The target is UPF0346 protein CEF21_13365 from Bacillaceae, or possibly one domain of it.

Target sequence: MKSFYHYLMKYRHPKPKDEISRFANHAYMDHSFPKYSDEYHEISDYLELNAGYMESMAVFDEAWDLYKAESNM

Starting nanobody, numbered sequentially along the chain: EVQLVESGGGLVQTGDSLRLSCAASGSDLSLYLAAWFRQAPGKQRELVARVSTSGSTGYADFAKVRFTISRDTAKQTVYLQMSSLRPEDTAVYYCAVFRRGLEYWGQGTQVTVSS

The two are predicted to dock like this:
């Protein structure tokens, strides 16, 4: 099972056209991202405190929901 | 609670187009990320396309040229327009909506593409 970070990396794109792709690009450049966490609240807390690049936390919630939907198969 | 009902699936030929519809009731669709997933026999369910609450869309690599997701909030319906269908697109297609960890799924509609 891939972690949230590794799932998110599939959305990276050199010319991002949506919020999740932009989030993925920023997270890739964020050396402190908790790359191995599968805990929603750990990642949510990290982003709220440390990730000035977040357009909104709704973007994280949407990416997380997609991650769980594909991971729980 | 959101109820989702898919329609528009069927048996088609390679190269054909189909439009899948997902009618929502019980809540305002604009509050949710909406997505289409598919699952072929013996394979894991995979994301096909999504439309965020902002209206931004995203697609899996296999879908980004041939498929278009859209949402009509006046009709409370999410669509998946599929073109240039191939046998490997054969799967059950599921509509799903998501909000803050809540998830609601339709029953699925079968798409079968013959050569």
């Amino acid at each position: 099972m891939k972690s949230f970070y590794h799932y998110l990396m599939k959305y990276r794109h050199p010319k991002p056209k949506d919020e999740i792709s932009r989030f993925a690009n920023h997270a890739y450049m964020d050396h402190s991202f908790p790359k191995y966490s599968d805990e929603y609240h750990e990642i949510s807390d990290y982003l709220e405190l440390n990730a000035g690049y977040m357009e909104s936390m709704a973007v994280f919630d949407e990416a997380w929901d997609l991650y769980k939907a594909e991971s729980n198969m | 609670e959101v109820q989702l009902v898919e329609s528009g699936g069927g048996l088609v030929q390679t190269g054909d187009s189909l439009r899948l519809s997902c009618a929502a009731s019980g809540s305002d669709l604009s509050l949710y990320l909406a997505a289409w997933f598919r699952q072929a026999p013996g394979k894991q369910r995979e994301l096909v396309a999504r439309v965020s609450t902002s209206g931004s869309t995203g697609y899996a690599d296999f879908a980004k040229v041939r498929f278009t997701i859209s949402r009509d909030t006046a009709k409370q319906t999410v669509y998946l327009q599929m073109s240039s269908l191939r046998p490997e697109d054969t799967a059950v297609y599921y509509c799903a909506v998501f909000r803050r960890g809540l998830e609601y799924w339709g029953q699925g509609t079968q798409v079968t593409v013959s050569s």

All structures and effects here are computed, not measured, and each outcome comes from comparing predicted interfaces.

## Variant 1

Q: Does G58V send predicted binding up, down or leave it flat?

A: Far down. Binder G58, in CDR2, only grazes target D18, and with valine the model cannot place the nanobody reliably. There may be little room for a branched side chain. The starting sequence remains the working design.

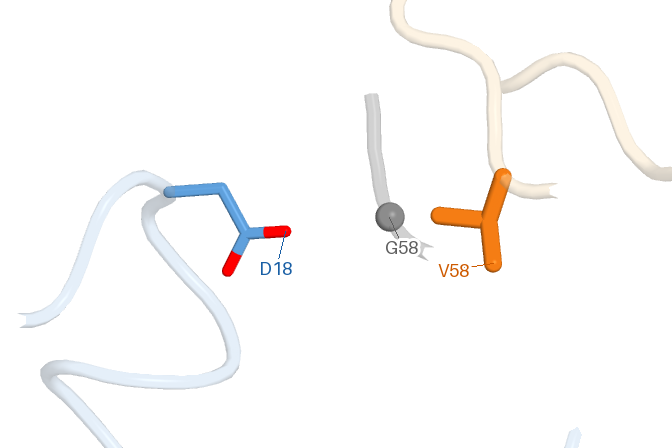
G58V beside target D18, with the old side chain gray, the new one orange and target residues blue. Throughout, dashed lines are the polar contacts of just the one model drawn; the description keeps to bonds found in a majority of the models.

## Variant 2

Q: Is L102A worth synthesizing for tighter binding?

A: Likely yes: predicted binding improves, and L102A enters the working design. Neither side chain at this CDR3 position makes lasting target contact, so the effect seems indirect. The nanobody shifts: its L33 moves from target E62 to D65, and its F37 and R45 reach N72, while contacts with M73 and the backbone bond from binder L47 to E70 are lost.

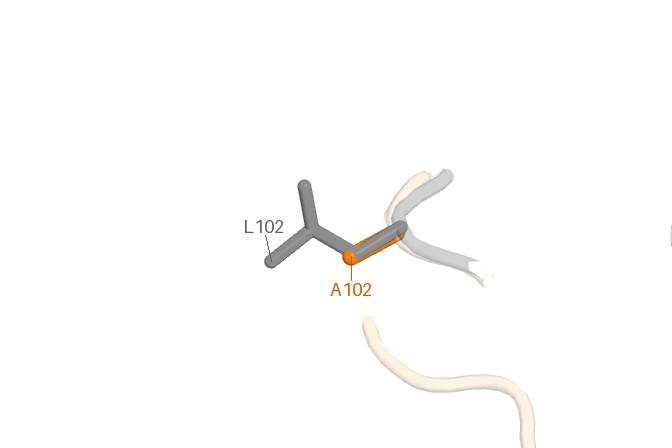
L102A, with no target residue near enough to draw.

## Variant 3

Q: Should R50W with E103R count as a predicted gain of binding?

A: No, it is a large loss, with no dependable binding position. Binder R50 rests on target L66, and E103 skims target K68 and N72. Tryptophan may crowd the interface, or arginine may repel K68. Neither is kept.

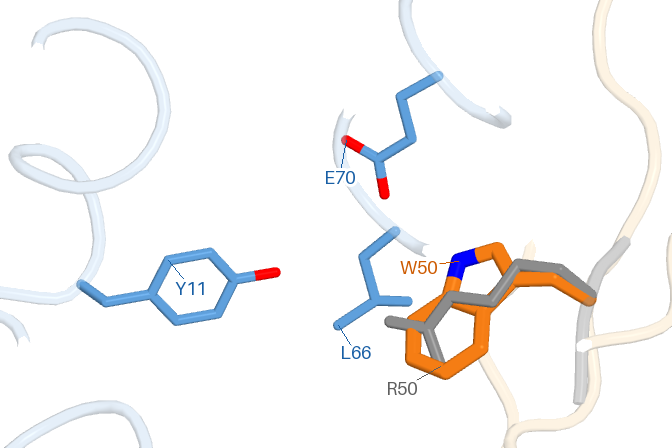
R50W near target Y11, L66 and E70.

## Variant 4

Q: Up, down or flat: what is predicted for S52N?

A: Down, so serine stays. In CDR2, binder S52 hydrogen-bonds to target E62. Asparagine still touches E62 but bonds to target E19 instead. The nanobody shifts and its F37 and R45 let go of N72, which may explain the loss.

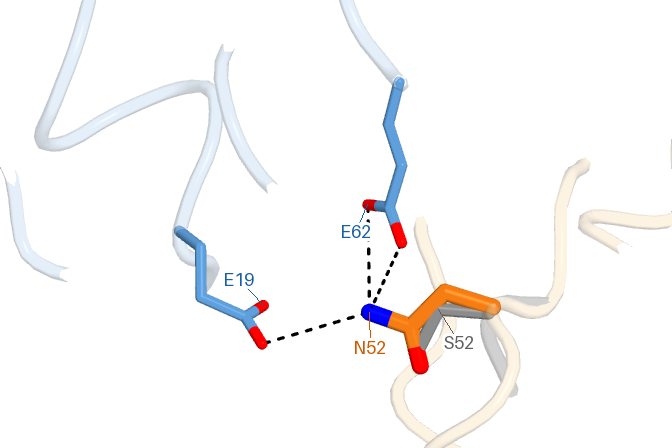
S52N with target E19 and E62.

## Variant 5

Q: Is S54A with F98W worth making?

A: No, it is predicted to bind far worse and is dropped. Alanine cannot form binder S54's hydrogen bond to target E62, and tryptophan may be too large where F98, in CDR3, lies against target D65, K68 and A69. The modelled complex becomes too uncertain to assign blame.

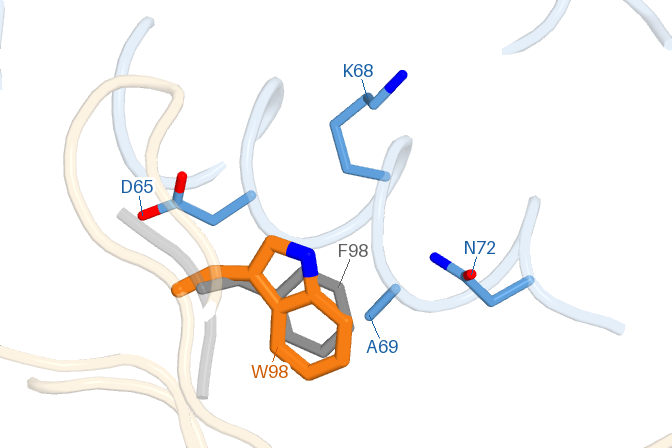
F98W among target D65, K68, A69 and N72.

## Variant 6

Q: Does L33Y gain binding in the model?

A: No, it loses heavily, leaving the docking unresolved. Binder L33, in CDR1, fits against target D65 and L66, a spot that probably cannot take a longer, rigid ring. Leucine stays.

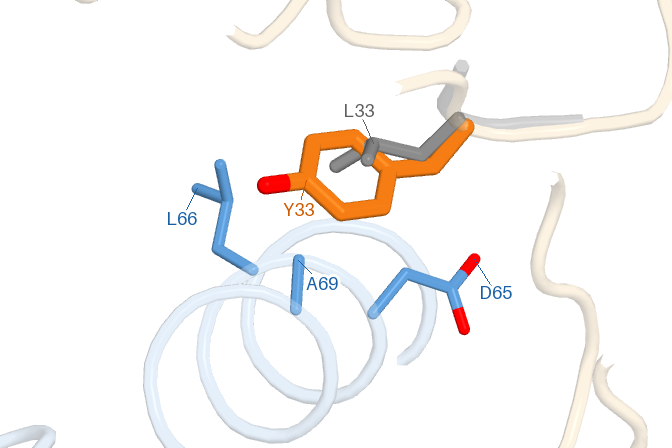
L33Y near target D65, L66 and A69.

## Variant 7

Q: Which way does R50L with S52Q move predicted binding?

A: Up, and both join the working design. Binder L50 keeps arginine's contact with target L66, while Q52 trades serine's hydrogen bond to E62 for contact with L66 too. Binder R45 adds a bond to the N72 backbone. Covering a hydrophobic residue with uncharged side chains plausibly helps, though the credit cannot be divided.

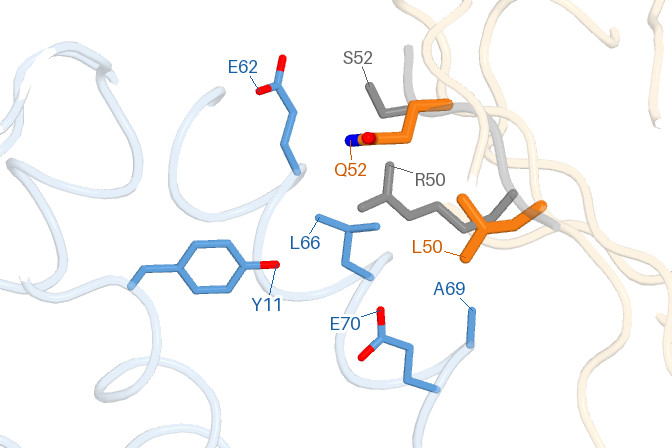
R50L and S52Q with target Y11, E62, L66, A69 and E70.

## Variant 8

Q: Would S54N be worth synthesizing?

A: Probably not, as predicted binding is about the same. Binder S54 now has no lasting contact with the target, and asparagine finds none either. Serine is retained.

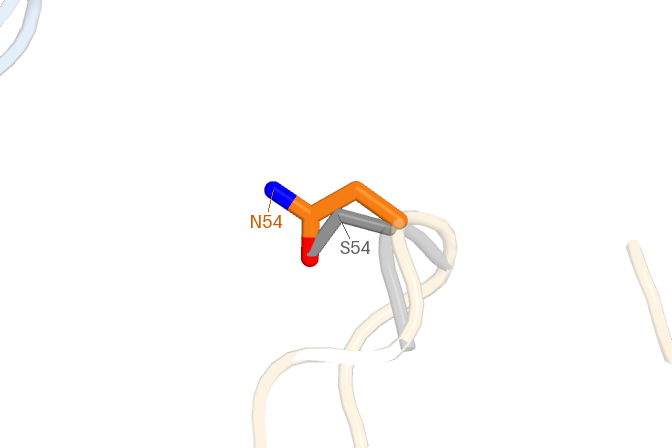
S54N, with no target residue within drawing range.

## Variant 9

Q: Is R99N expected to be a gain-of-binding variant?

A: No, it loses a great deal and is discarded. Both side chains only brush target D65, but elsewhere binder R100 loses its salt bridge to D61 and R45 its bond to the N72 backbone. A new bond from binder Q52 to E62 apparently cannot compensate. Position 99 may help arrange the CDR3 loop.

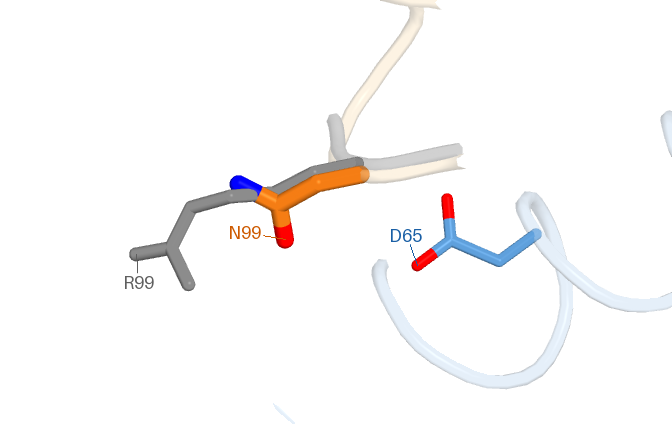
R99N beside target D65.

## Variant 10

Q: With L50W and F98W, does predicted binding rise, fall or hold?

A: It falls steeply, and no convincing complex forms. Binder L50 already touches target L66, and F98 covers D65, K68 and A69, so either tryptophan could overfill its site. The working design is unchanged.

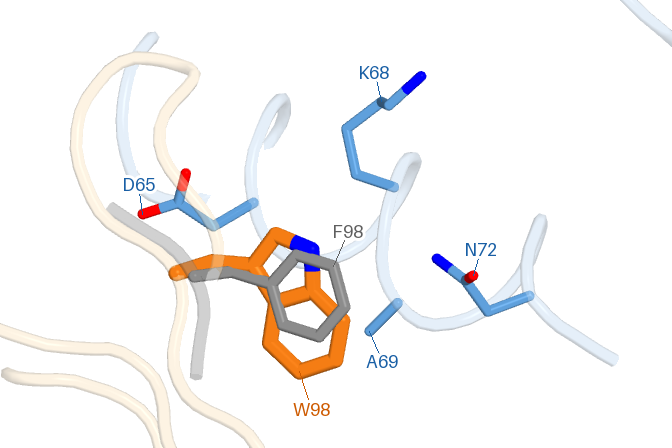
F98W with target D65, K68, A69 and N72.

## Variant 11

Q: If tighter binding is the goal, is G101I worth making?

A: Likely yes: it is predicted to bind better and is carried forward. Binder G101 hardly reaches target Y40, W64 and D65, whereas isoleucine sets a hydrophobic side chain against Y40. Binder R100 gains hydrogen bonds to Y40 and W64, and E103 gains one to N72, although F98 leaves D65. The loop seems better anchored.

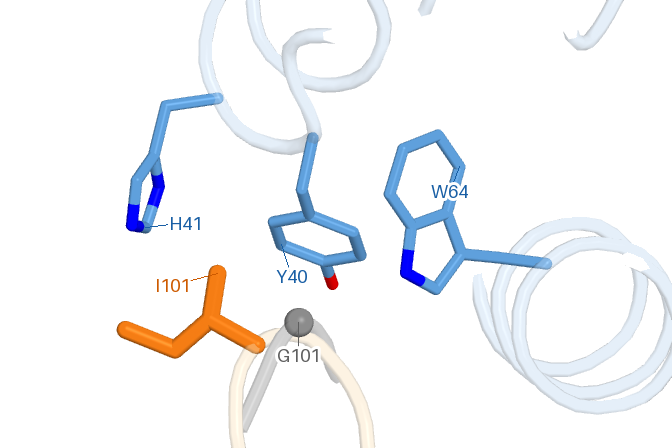
G101I near target Y40, H41 and W64.

## Variant 12

Q: Does F98N with R99H qualify as a predicted gain?

A: Yes, and the working design takes both. Binder F98 lies on target K68, A69 and N72; asparagine instead hydrogen-bonds to the D65 backbone and touches M73. Where R99 grazes D65, histidine bonds to it and rests against D61. Binder L33, F37 and L47 add contacts, while E103 and W105 lose theirs with N72. Polar groups seem to suit D65's surroundings, but neither mutation is tested alone.

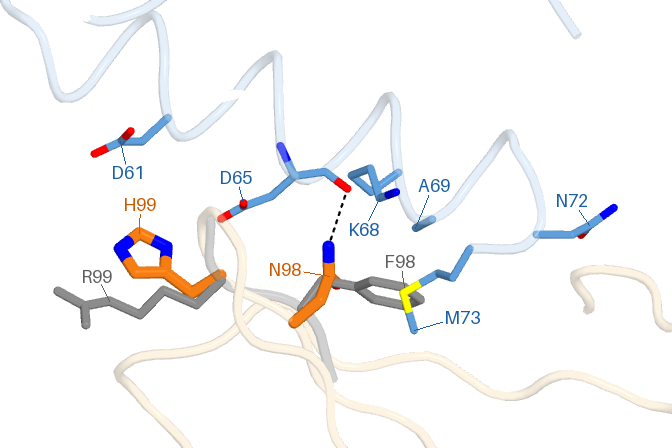
F98N and R99H with target D61, D65, K68, A69, N72 and M73.

## Variant 13

Q: Is predicted binding up, down or flat for L50V with N98L?

A: Sharply down, with the nanobody's placement in doubt. Leucine cannot make binder N98's hydrogen bond to the target D65 backbone, and the shorter valine may fall short of target L66. Either could matter, and neither is kept.

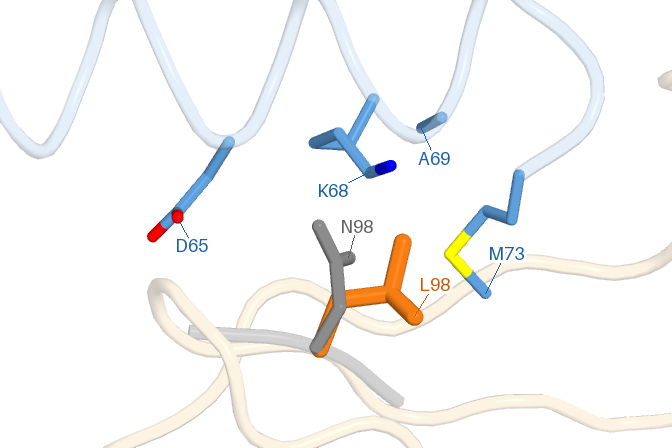
N98L near target D65, K68, A69 and M73.

## Variant 14

Q: Does L50F with S54D merit synthesis?

A: No, it is expected to bind much worse and is set aside. Binder F50 still meets target L66, but D54 brings a negative charge close to target E62, which serine only skims. The nanobody shifts, its F37 leaving A69 and M73 and its L47 leaving E70. Repulsion, extra bulk or both may be responsible.

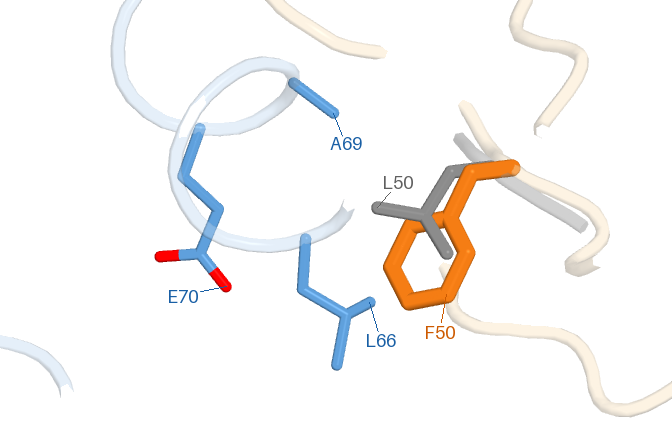
L50F with target L66, A69 and E70.

## Variant 15

Q: Should L33T with R100L be considered a predicted gain?

A: No, it is a large loss. Binder L33 spans target D65, L66 and A69, while threonine only just reaches D65. Binder L100 preserves the backbone bonds to W64 and D65 and still touches Y40 and D61, but lacks arginine's hydrogen bond to Y40 and salt bridge to D61. Binder H99 also leaves D61. Both mutations plausibly cost something, and both are dropped.

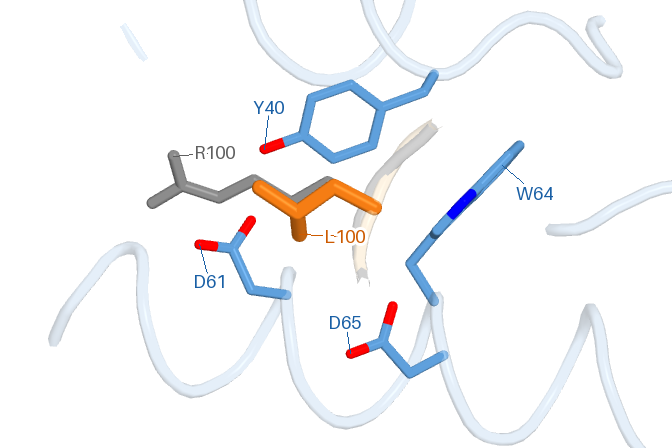
R100L with target Y40, D61, W64 and D65.

## Variant 16

Q: Where does predicted binding go with N98Y and E103V?

A: Far down, and the model settles on no clear arrangement. Tyrosine is unlikely to reproduce binder N98's short bond to the target D65 backbone, and valine alters a position that touches target M73. Their effects cannot be separated, and the working design stands.

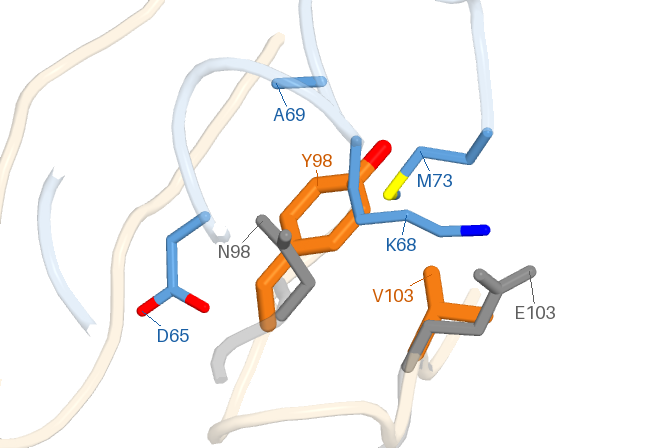
N98Y and E103V near target D65, K68, A69 and M73.

## Variant 17

Q: Is L33W with N98T a good candidate for synthesis?

A: No, predicted binding is far worse and the docking unreliable. Tryptophan may crowd binder L33's site on target D65, L66 and A69, as tyrosine seems to. Threonine, though polar, may not reach the D65 backbone as N98 does. Neither is adopted.

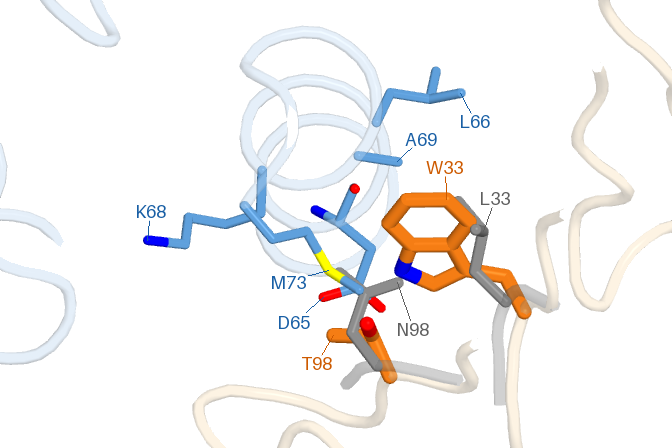
L33W and N98T near target D65, L66, K68, A69 and M73.

## Variant 18

Q: Is R100F predicted to gain binding?

A: No, it loses badly, with no trustworthy complex. Binder R100 ties together target Y40, D61, W64 and D65. Phenylalanine, like leucine, can form neither the salt bridge to D61 nor the side-chain bond to Y40, suggesting that hydrophobic contact is not enough. Arginine stays.

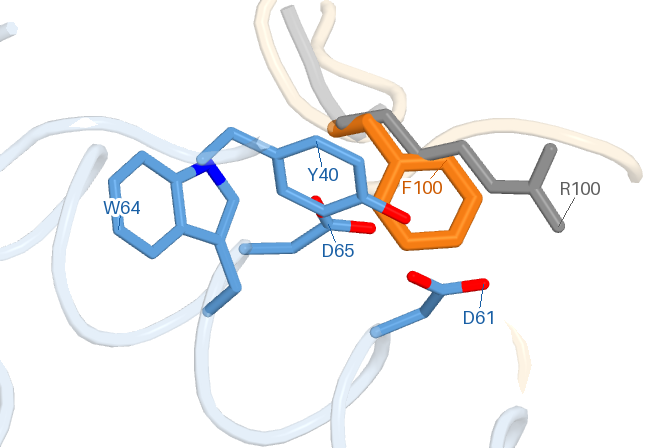
R100F near target Y40, D61, W64 and D65.

## What the target wants

The best design carries R50L, S52Q, F98N, R99H, G101I and L102A. It has a confidently modelled interface and is predicted to bind far better than the start.

Final sequence: EVQLVESGGGLVQTGDSLRLSCAASGSDLSLYLAAWFRQAPGKQRELVALVQTSGSTGYADFAKVRFTISRDTAKQTVYLQMSSLRPEDTAVYYCAVNHRIAEYWGQGTQVTVSS

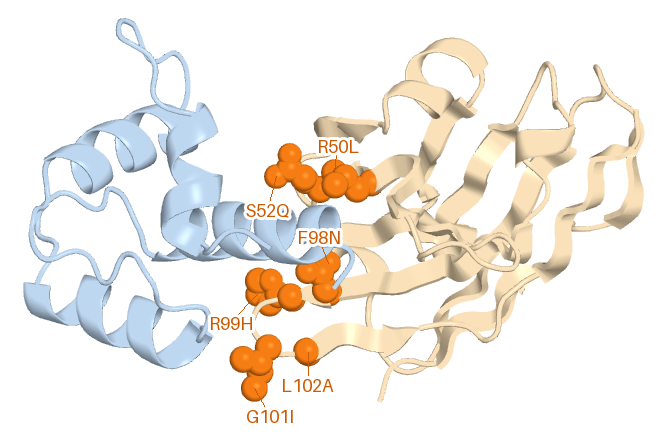
The final complex, with the target pale blue, the binder pale orange and the mutated side chains as orange spheres.

The predictions favor a CDR3 that meets target D61 and D65 with polar groups: asparagine at binder position 98, histidine at 99 and arginine at 100. Beside them, isoleucine at 101 covers target Y40, and alanine is preferred to leucine at 102.

Around target L66, they favor mid-sized, uncharged side chains: leucine at binder 33 and 50, and glutamine at 52, which also bonds to E62 in the final model. Framework residues F37, R45, L47 and W105, never mutated here, hold the target's end from A69 to M73.

The predictions argue against tyrosine at binder 33, valine at 58, asparagine at 52 or 99, and replacing R100 with a hydrophobic residue. With less certainty, since these appear only in paired mutations, they also argue against aromatic rings at 50, replacing N98 or putting tryptophan there, and a negative charge at 54 beside target E62.